Nanobody variants against a bacterial PadR-family protein

The site on this bacterial target, a transcription regulator PadR N-terminal domain-containing protein, poses a problem of mixed chemistry. Acidic side chains lie among arginines, a tryptophan and small nonpolar residues, spread over helices, strands and loops. A binder has to cover the nonpolar parts while giving charged groups something in return for the water they lose.

Target sequence: MTQSISDLEVLALAALLRLGEDAYGIAIRDDIAARTGRDVSIGSLYKALQRLEDRGLVDAWIGEPTSVRGGRAKKHFRVLPAGKEALEASLRSLQNMVDGLGLDWKAS

Starting nanobody (VHH) sequence: EVQLLESGGGEVQPGGSLRLSCAASGFTVSDYVMHWYRQAPGKQREWVSTIDTRGGTYFAESVKGRFTISRDNAKNTLYLQMSSLRAEDTAVYYCARRDKRIPNTYVWGQGTLVTVKP

Backbone model:
């Protein structure tokens, strides 16, 4: 039985799918802010990502330092097949709940 | 030494059932996220199912409702119960665990062949 995921975990998975194989925390936070206007703390985001990793929904590793400067290695993430399934299941559940309500997404 | 050994494969008629086992040694199966993958002849290895450390389960759309995944912690063994088998389920099935020492790398078993007769 598929376990539910939190709202922040949904956003993190979606951001990871958009960003691709080399996503890291600041990039994920910035994508969420750009797409939703939510300014999630980096600490809360890493806690959500850790929960996703513990559940086999993402992989994580320490990547190479950025080329911008002699910087520090960053923790990188990628979505695993189970993570994509969990995101799709969450979206499907929301669609089923709102279906038939006559909501107007474009009016806002 | 970390090892995974699959068993339980065989030939089955369409609509039939099989239970695959993955005996683990060198680690405790309940401490890790465990996966099943399969590889049909001439195709890439594809994800089938995952069980997390808290018992949450996940399935590829093609097997959802027909397969279940579980583990027996006393026997340190992962299971894949397959039912309503179809010809397209014919593949070598592998269990897998993340190799935490090497990024993006998994420890794989040797695989067990499932053949669904035409």
């Amino acid at each position: 039985m598929t376990q539910s995921i939190s709202d922040l975990e949904v956003l993190a998975l979606a951001a990871l799918l958009r960003l691709g194989e080399d996503a890291y925390g600041i990039a994920i936070r910035d994508d969420i802010a750009a797409r939703t206007g939510r300014d999630v703390s980096i600490g809360s985001l890493y806690k959500a990502l850790q929960r996703l990793e513990d559940r086999g929904l993402v992989d994580a590793w320490i990547g190479e330092p950025t080329s911008v400067r002699g910087g520090r290695a960053k923790k990188h993430f990628r979505v695993l097949p189970a993570g994509k399934e969990a995101l799709e299941a969450s979206l499907r559940s929301l669609q089923n709940m709102v279906d038939g309500l006559g909501l107007d997404w474009k009016a806002s | 030494e970390v090892q995974l050994l699959e068993s339980g494969g065989g030939e089955v008629q369409p609509g039939g059932s099989l239970r695959l086992s993955c005996a683990a040694s060198g680690f405790t199966v309940s401490d890790y996220v465990m996966h099943w993958y399969r590889q049909a002849p001439g195709k890439q290895r594809e994800w089938v199912s995952t069980i997390d450390t808290r018992g949450g389960t996940y399935f590829a759309e093609s097997v959802k409702g027909r397969f279940t995944i579980s583990r027996d912690n006393a026997k340190n063994t992962l299971y894949l119960q397959m039912s309503s088998l179809r010809a397209e389920d014919t593949a070598v099935y592998y269990c897998a665990r993340r190799d935490k020492r090497i990024p993006n790398t998994y420890v794989w078993g040797q695989g067990t062949l499932v053949t669904v007769k035409p």

All structures and binding effects here are computed predictions, with no experimental measurement behind them. Residues are numbered sequentially along each chain, not by an antibody scheme. Each trial makes one or more swaps in the binder and is compared with the parent sequence, the best design up to that point.

1. The prediction for Asn104Tyr gives its effect on binding as favorable. In CDR3, the asparagine rests against target Trp61 and Arg78 and hydrogen-bonds to the latter. Tyrosine keeps these neighbors, with a backbone hydrogen bond to Arg78, spreads over target Asp22, Asp59 and Ala60, and hydrogen-bonds to Asp22. A broad ring with a polar tip probably suits this partly charged surface. The swap is carried forward.

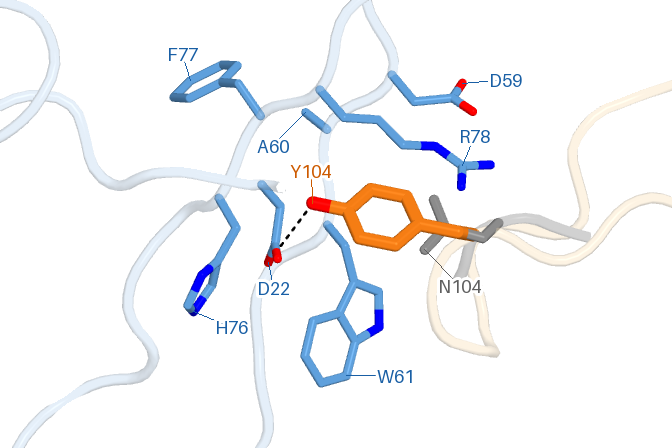
Asn104Tyr, with the old side chain in gray, the new one in orange and target residues, including Asp22, Asp59, Trp61 and Arg78, in blue. Only one of the repeated predictions is pictured each time, with dashes for its possible hydrogen bonds; only those that persist from model to model count as bonds in the text.

2. The predicted affinity of the Asp31Ser variant, set against the parent sequence, comes out about even. Neither residue makes a lasting contact with the target from this CDR1 position, which may be why removing the charge matters little. Asp31 stays.

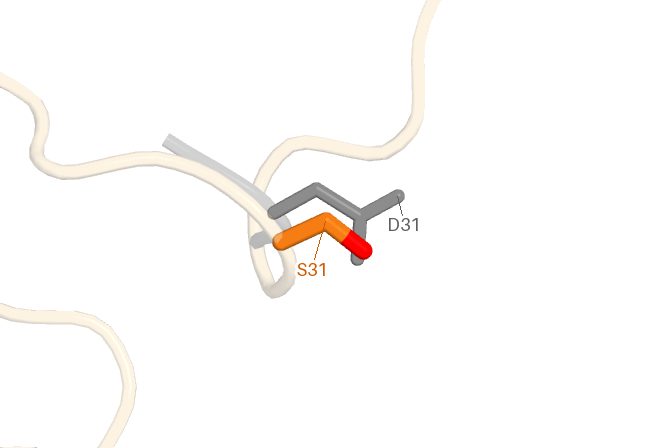
Asp31Ser, with no target residue near enough to draw.

3. Here Pro103Trp is examined, and modelled binding is greatly diminished. The CDR3 proline lies against target Trp61, whereas the tryptophan variant cannot be placed reliably on the target. The bulky ring may not fit, or the loop may change shape, but there are no new contacts to judge by. Proline is kept.

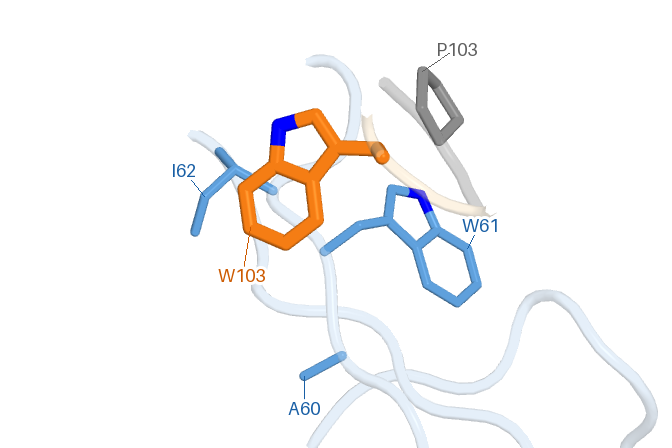
Pro103Trp beside target Ala60, Trp61 and Ile62.

4. The binder bearing Arg98His + Tyr104Trp is predicted to underperform the parent sequence by a wide margin. In CDR3, Arg98 forms a salt bridge with target Asp59 and a hydrogen bond to the Ala60 backbone. Histidine gives these up, though it touches and hydrogen-bonds to Asp59. Trp104 covers the target's strands but loses Asp22, and binder Tyr106 no longer hydrogen-bonds to Asp59. The lost polar contacts are a plausible cause, but the cost cannot be assigned to either swap. Neither is kept.

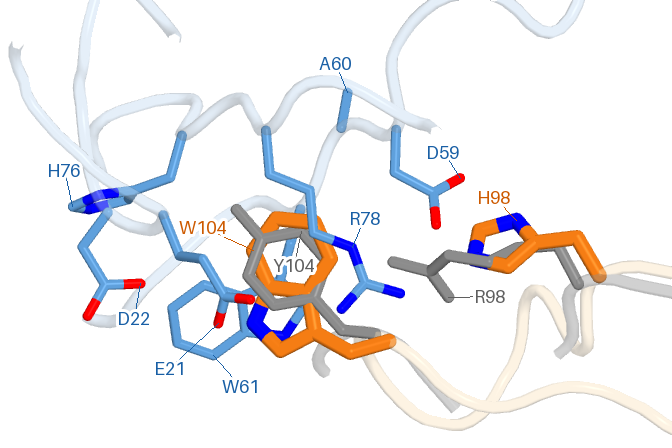
Arg98His + Tyr104Trp, with target residues including Asp22, Asp59, Ala60, Trp61 and Arg78.

5. For Val33Trp, the computed effect on binding is strongly unfavorable. The CDR1 valine sits against target Gly56, and with tryptophan no dependable binding arrangement emerges. Contact with a glycine means a close approach to the target's backbone, so there is probably little room for a large ring. Valine stays.

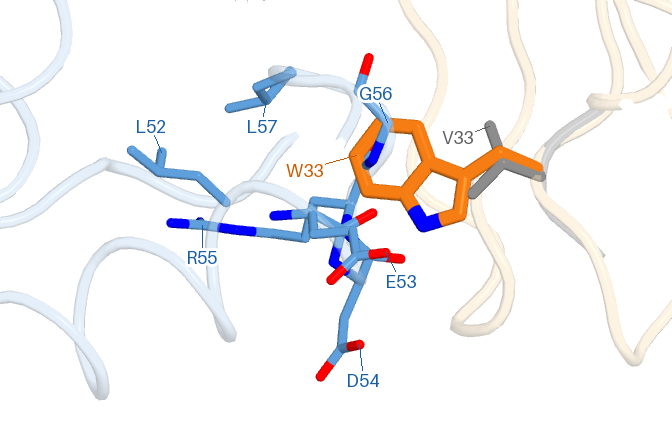
Val33Trp, overlaid on the parent's pose, near target Leu52 through Leu57.

6. In predicted affinity, the Pro103Thr variant comes out far behind the parent sequence. Threonine loses proline's contact with target Trp61 and finds no stable replacement. Next door, binder Tyr104 loses its hydrogen bonds to target Asp22 and Arg78 and its contact with Ala60. This suggests that residue 103 helps to position its neighbor. The swap is dropped.

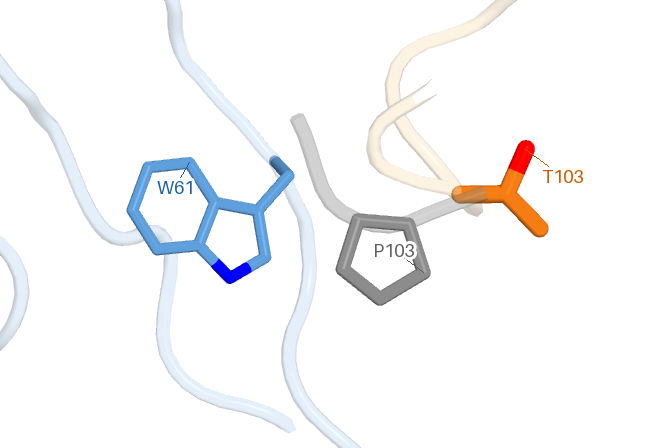
Pro103Thr beside target Trp61.

7. This trial examines Tyr104Ile, which diminishes predicted binding. Isoleucine still meets target Asp59 and Trp61, but the contacts with Asp22, Ala60 and Arg78 disappear. Binder Val33 gains a contact with target Arg55, apparently too little to compensate. A shorter, purely nonpolar side chain seems unable to replace tyrosine's reach and hydrogen bonding, and Tyr104 remains.

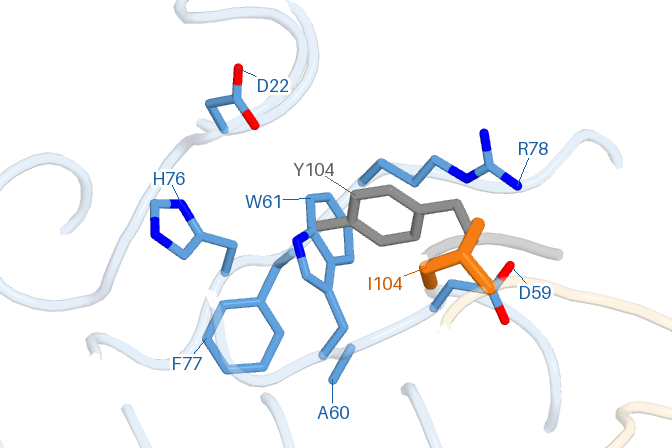
Tyr104Ile among target residues including Asp22, Asp59, Trp61 and Arg78.

8. The binder bearing Arg98Tyr falls far short of the parent sequence in modelled binding. Arginine engages target Asp59 and the Ala60 backbone, while the variant's position on the target is uncertain. Neutral tyrosine cannot form the salt bridge, so a need for positive charge is a reasonable inference, consistent with the histidine variant in trial 4. Arg98 is retained.

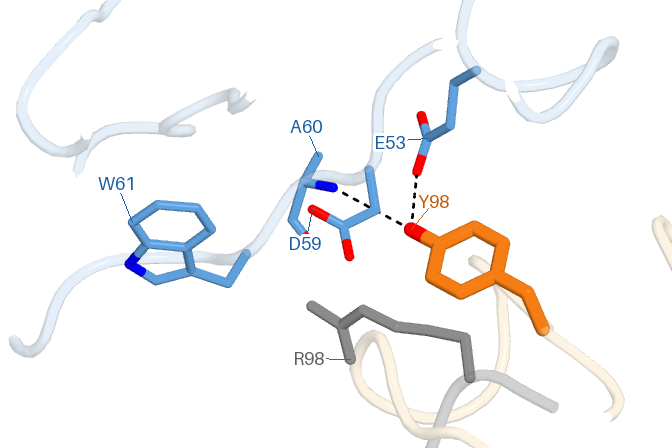
Arg98Tyr with target Glu53, Asp59, Ala60 and Trp61.

9. The predicted effect of Thr50Trp on binding is highly unfavorable. This CDR2 threonine lies against Ala82 on a target helix, and the variant yields no trustworthy model of the complex. Crowding at a closely fitted spot is a likely explanation, though no clash can be confirmed. Threonine stays.

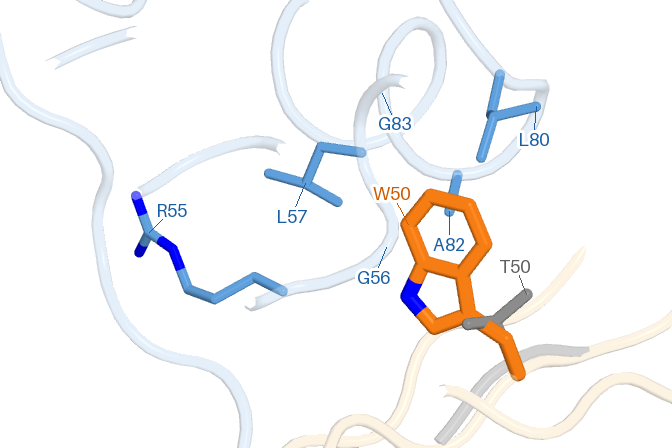
Thr50Trp, overlaid on the parent's pose, near target residues including Gly56, Leu57 and Ala82.

10. Set against the parent sequence, the Phe59Tyr + Tyr104Gly variant comes out behind in computed affinity. Binder residue 59, in CDR2, only grazes target Glu85 with either ring. Gly104 keeps the backbone hydrogen bond to target Arg78 but loses tyrosine's side-chain contacts, while binder Asp52 gains a salt bridge with target Arg55. The contacts point toward position 104, although this trial alone cannot separate the swaps. Both are dropped.

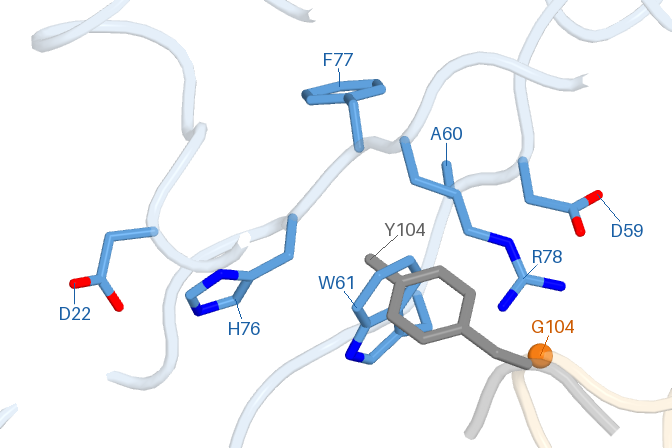
Tyr104Gly with target residues including Asp22, Asp59, Trp61 and Arg78.

11. Here the swap is Tyr104Asp, and binding is expected to weaken. Aspartate forms a salt bridge with target Arg78, but it gives up the ring's packing and brings a negative charge close to target Asp59. Repulsion and reduced coverage probably outweigh the new ion pair. The parent sequence is unchanged.

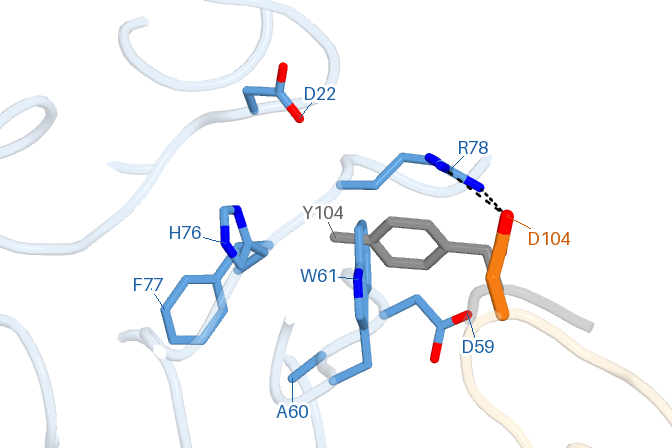
Tyr104Asp with target residues including Asp59, Trp61 and Arg78.

12. The binder bearing Thr53Pro + Pro103Arg is predicted to outperform the parent sequence. In CDR2, residue 53 only brushes target Asp54 before and after. Arg103 preserves the contact with target Trp61 and adds a salt bridge with Asp22. Its long, flexible chain may reach Trp61 where threonine cannot, without tryptophan's rigid bulk. That makes it the more visible explanation, but neither swap is tested alone, and Pro53 could act through loop shape. Both are carried forward.

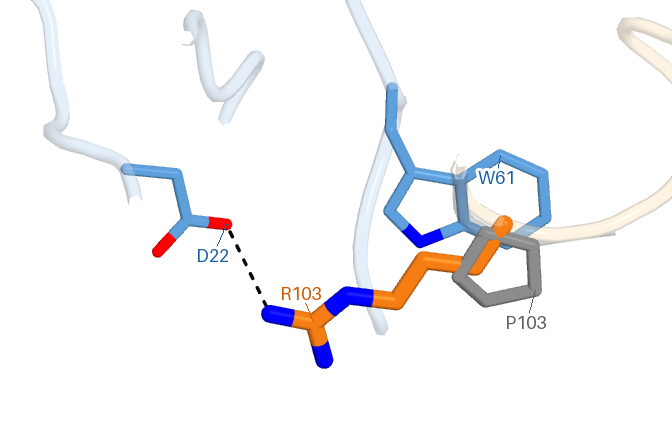
Pro103Arg with target Asp22 and Trp61.

13. For Tyr104Gly on its own, the computed effect on binding is unfavorable. Glycine makes only glancing contact with target Asp59 and Arg78, in place of tyrosine's broad packing and hydrogen bonds. Binder Tyr106 also loses its hydrogen bond to Asp59. The ring thus appears to matter even in a parent whose Arg103 engages target Asp22, and it is kept.

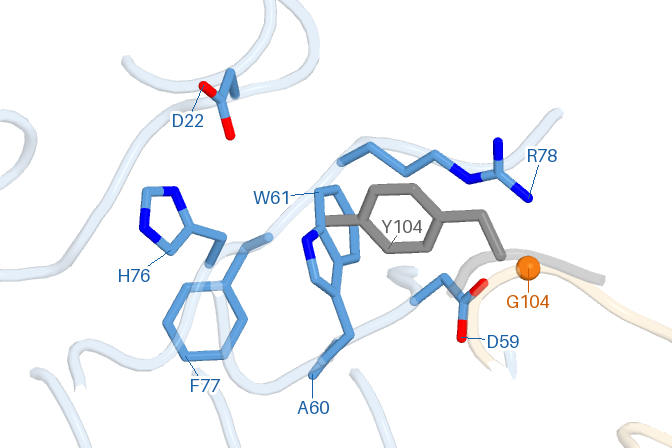
Tyr104Gly near target residues including Asp22, Asp59, Ala60 and Arg78.

14. The modelled affinity of the Tyr58Arg variant comes out ahead of that of the parent sequence. The CDR2 tyrosine touches target Thr2, Leu57 and Ala82 and hydrogen-bonds to Arg55. Arginine instead forms a salt bridge with target Glu85, hydrogen-bonds to the Gln3 backbone and rests on Ala86. The close approach between binder Glu61 and target Glu85, both negative, also disappears. Better charge matching at this helix probably accounts for the gain, and the swap is carried forward.

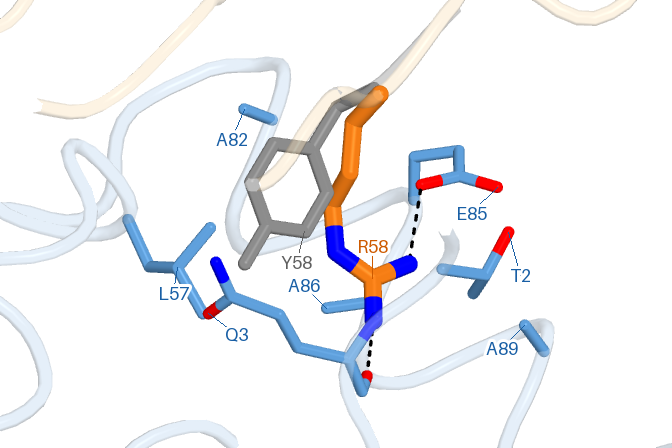
Tyr58Arg with target residues including Gln3, Leu57, Ala82, Glu85 and Ala86.

15. Here Asp52Ala is examined, and predicted binding is sharply reduced. The CDR2 aspartate lies against target Arg55, whereas the alanine variant has no well-defined placement. Losing a negative charge beside that arginine may contribute, but the parent shows only packing there, which does not fully explain so large a drop. Asp52 stays.

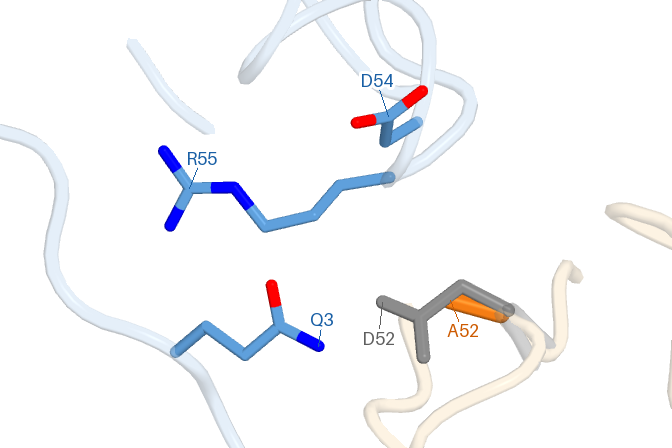
Asp52Ala, overlaid on the parent's pose, with target Gln3, Asp54 and Arg55.

16. The binder bearing Arg101Leu is computed to perform far below the parent sequence. This CDR3 arginine only skims target Trp61, yet with leucine the complex can no longer be modelled with confidence. The contacts do not explain the result, though loop shape or overall charge could be involved. Arg101 is retained.

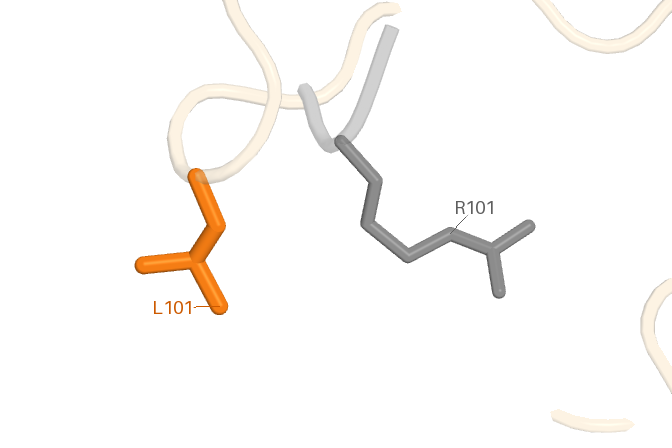
Arg101Leu, overlaid on the parent's pose, with no target residue near enough to draw.

17. The prediction for Arg54Asp + Arg58Tyr gives their joint effect on binding as unfavorable. Binder residue 54, in CDR2, has no persistent target contact in either form. Tyr58 returns to target Arg55, Leu57 and Ala82, giving up the Glu85 salt bridge and the Gln3 hydrogen bond. Binder Glu61 again sits near Glu85, and binder Arg98 loses its packing against target Asp59. This broadly mirrors trial 14, although the charge reversal at 54 may also contribute. Neither swap is kept.

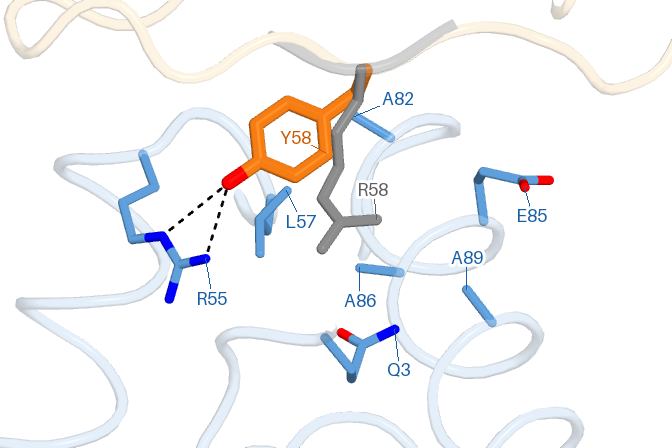
Arg58Tyr with target residues including Gln3, Arg55, Leu57, Ala82 and Glu85.

The best design of the series carries Thr53Pro + Tyr58Arg + Pro103Arg + Asn104Tyr. It ranks far above the starting nanobody in predicted binding, and its interface is modelled with confidence.

Final sequence: EVQLLESGGGEVQPGGSLRLSCAASGFTVSDYVMHWYRQAPGKQREWVSTIDPRGGTRFAESVKGRFTISRDNAKNTLYLQMSSLRAEDTAVYYCARRDKRIRYTYVWGQGTLVTVKP

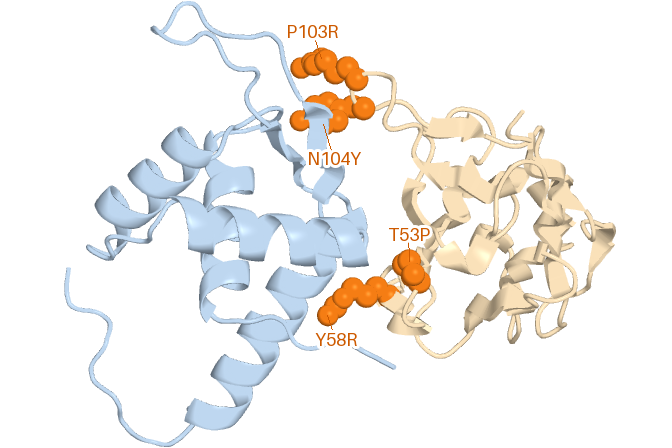
The whole final complex, with the target in pale blue, the binder in pale orange and the side chains that differ from the start as orange spheres.

Against this target, the predictions favor positive side chains placed opposite its acidic residues, together with a polar aromatic ring across its strands. In CDR3, Arg98 pairs with target Asp59, Lys100 with Glu53, and Arg103 with Asp22 while also lying against Trp61. Tyrosine is the best residue tried at binder position 104, where it combines broad packing with hydrogen bonds, and binder Tyr106 adds a hydrogen bond to target Asp59.

On the helical side, the predictions favor arginine over tyrosine at binder position 58, where it joins framework Lys64 in pairing with target Glu85, and they favor keeping Asp52 against target Arg55. Binder Trp47 covers target Pro81, Ala82 and Glu85, and binder Thr57 bonds backbone to backbone with target Met1. The roles of binder positions 47, 57, 64, 100 and 106 rest on modelled contacts alone, since no trial varies them.

The predictions disfavor tryptophan in place of the binder's compact Val33 and Thr50, tryptophan or threonine at 103, and small, aliphatic or acidic residues at 104. They also argue for leaving Asp52, Arg98 and Arg101 in place, even though Arg101 makes little direct contact with the target.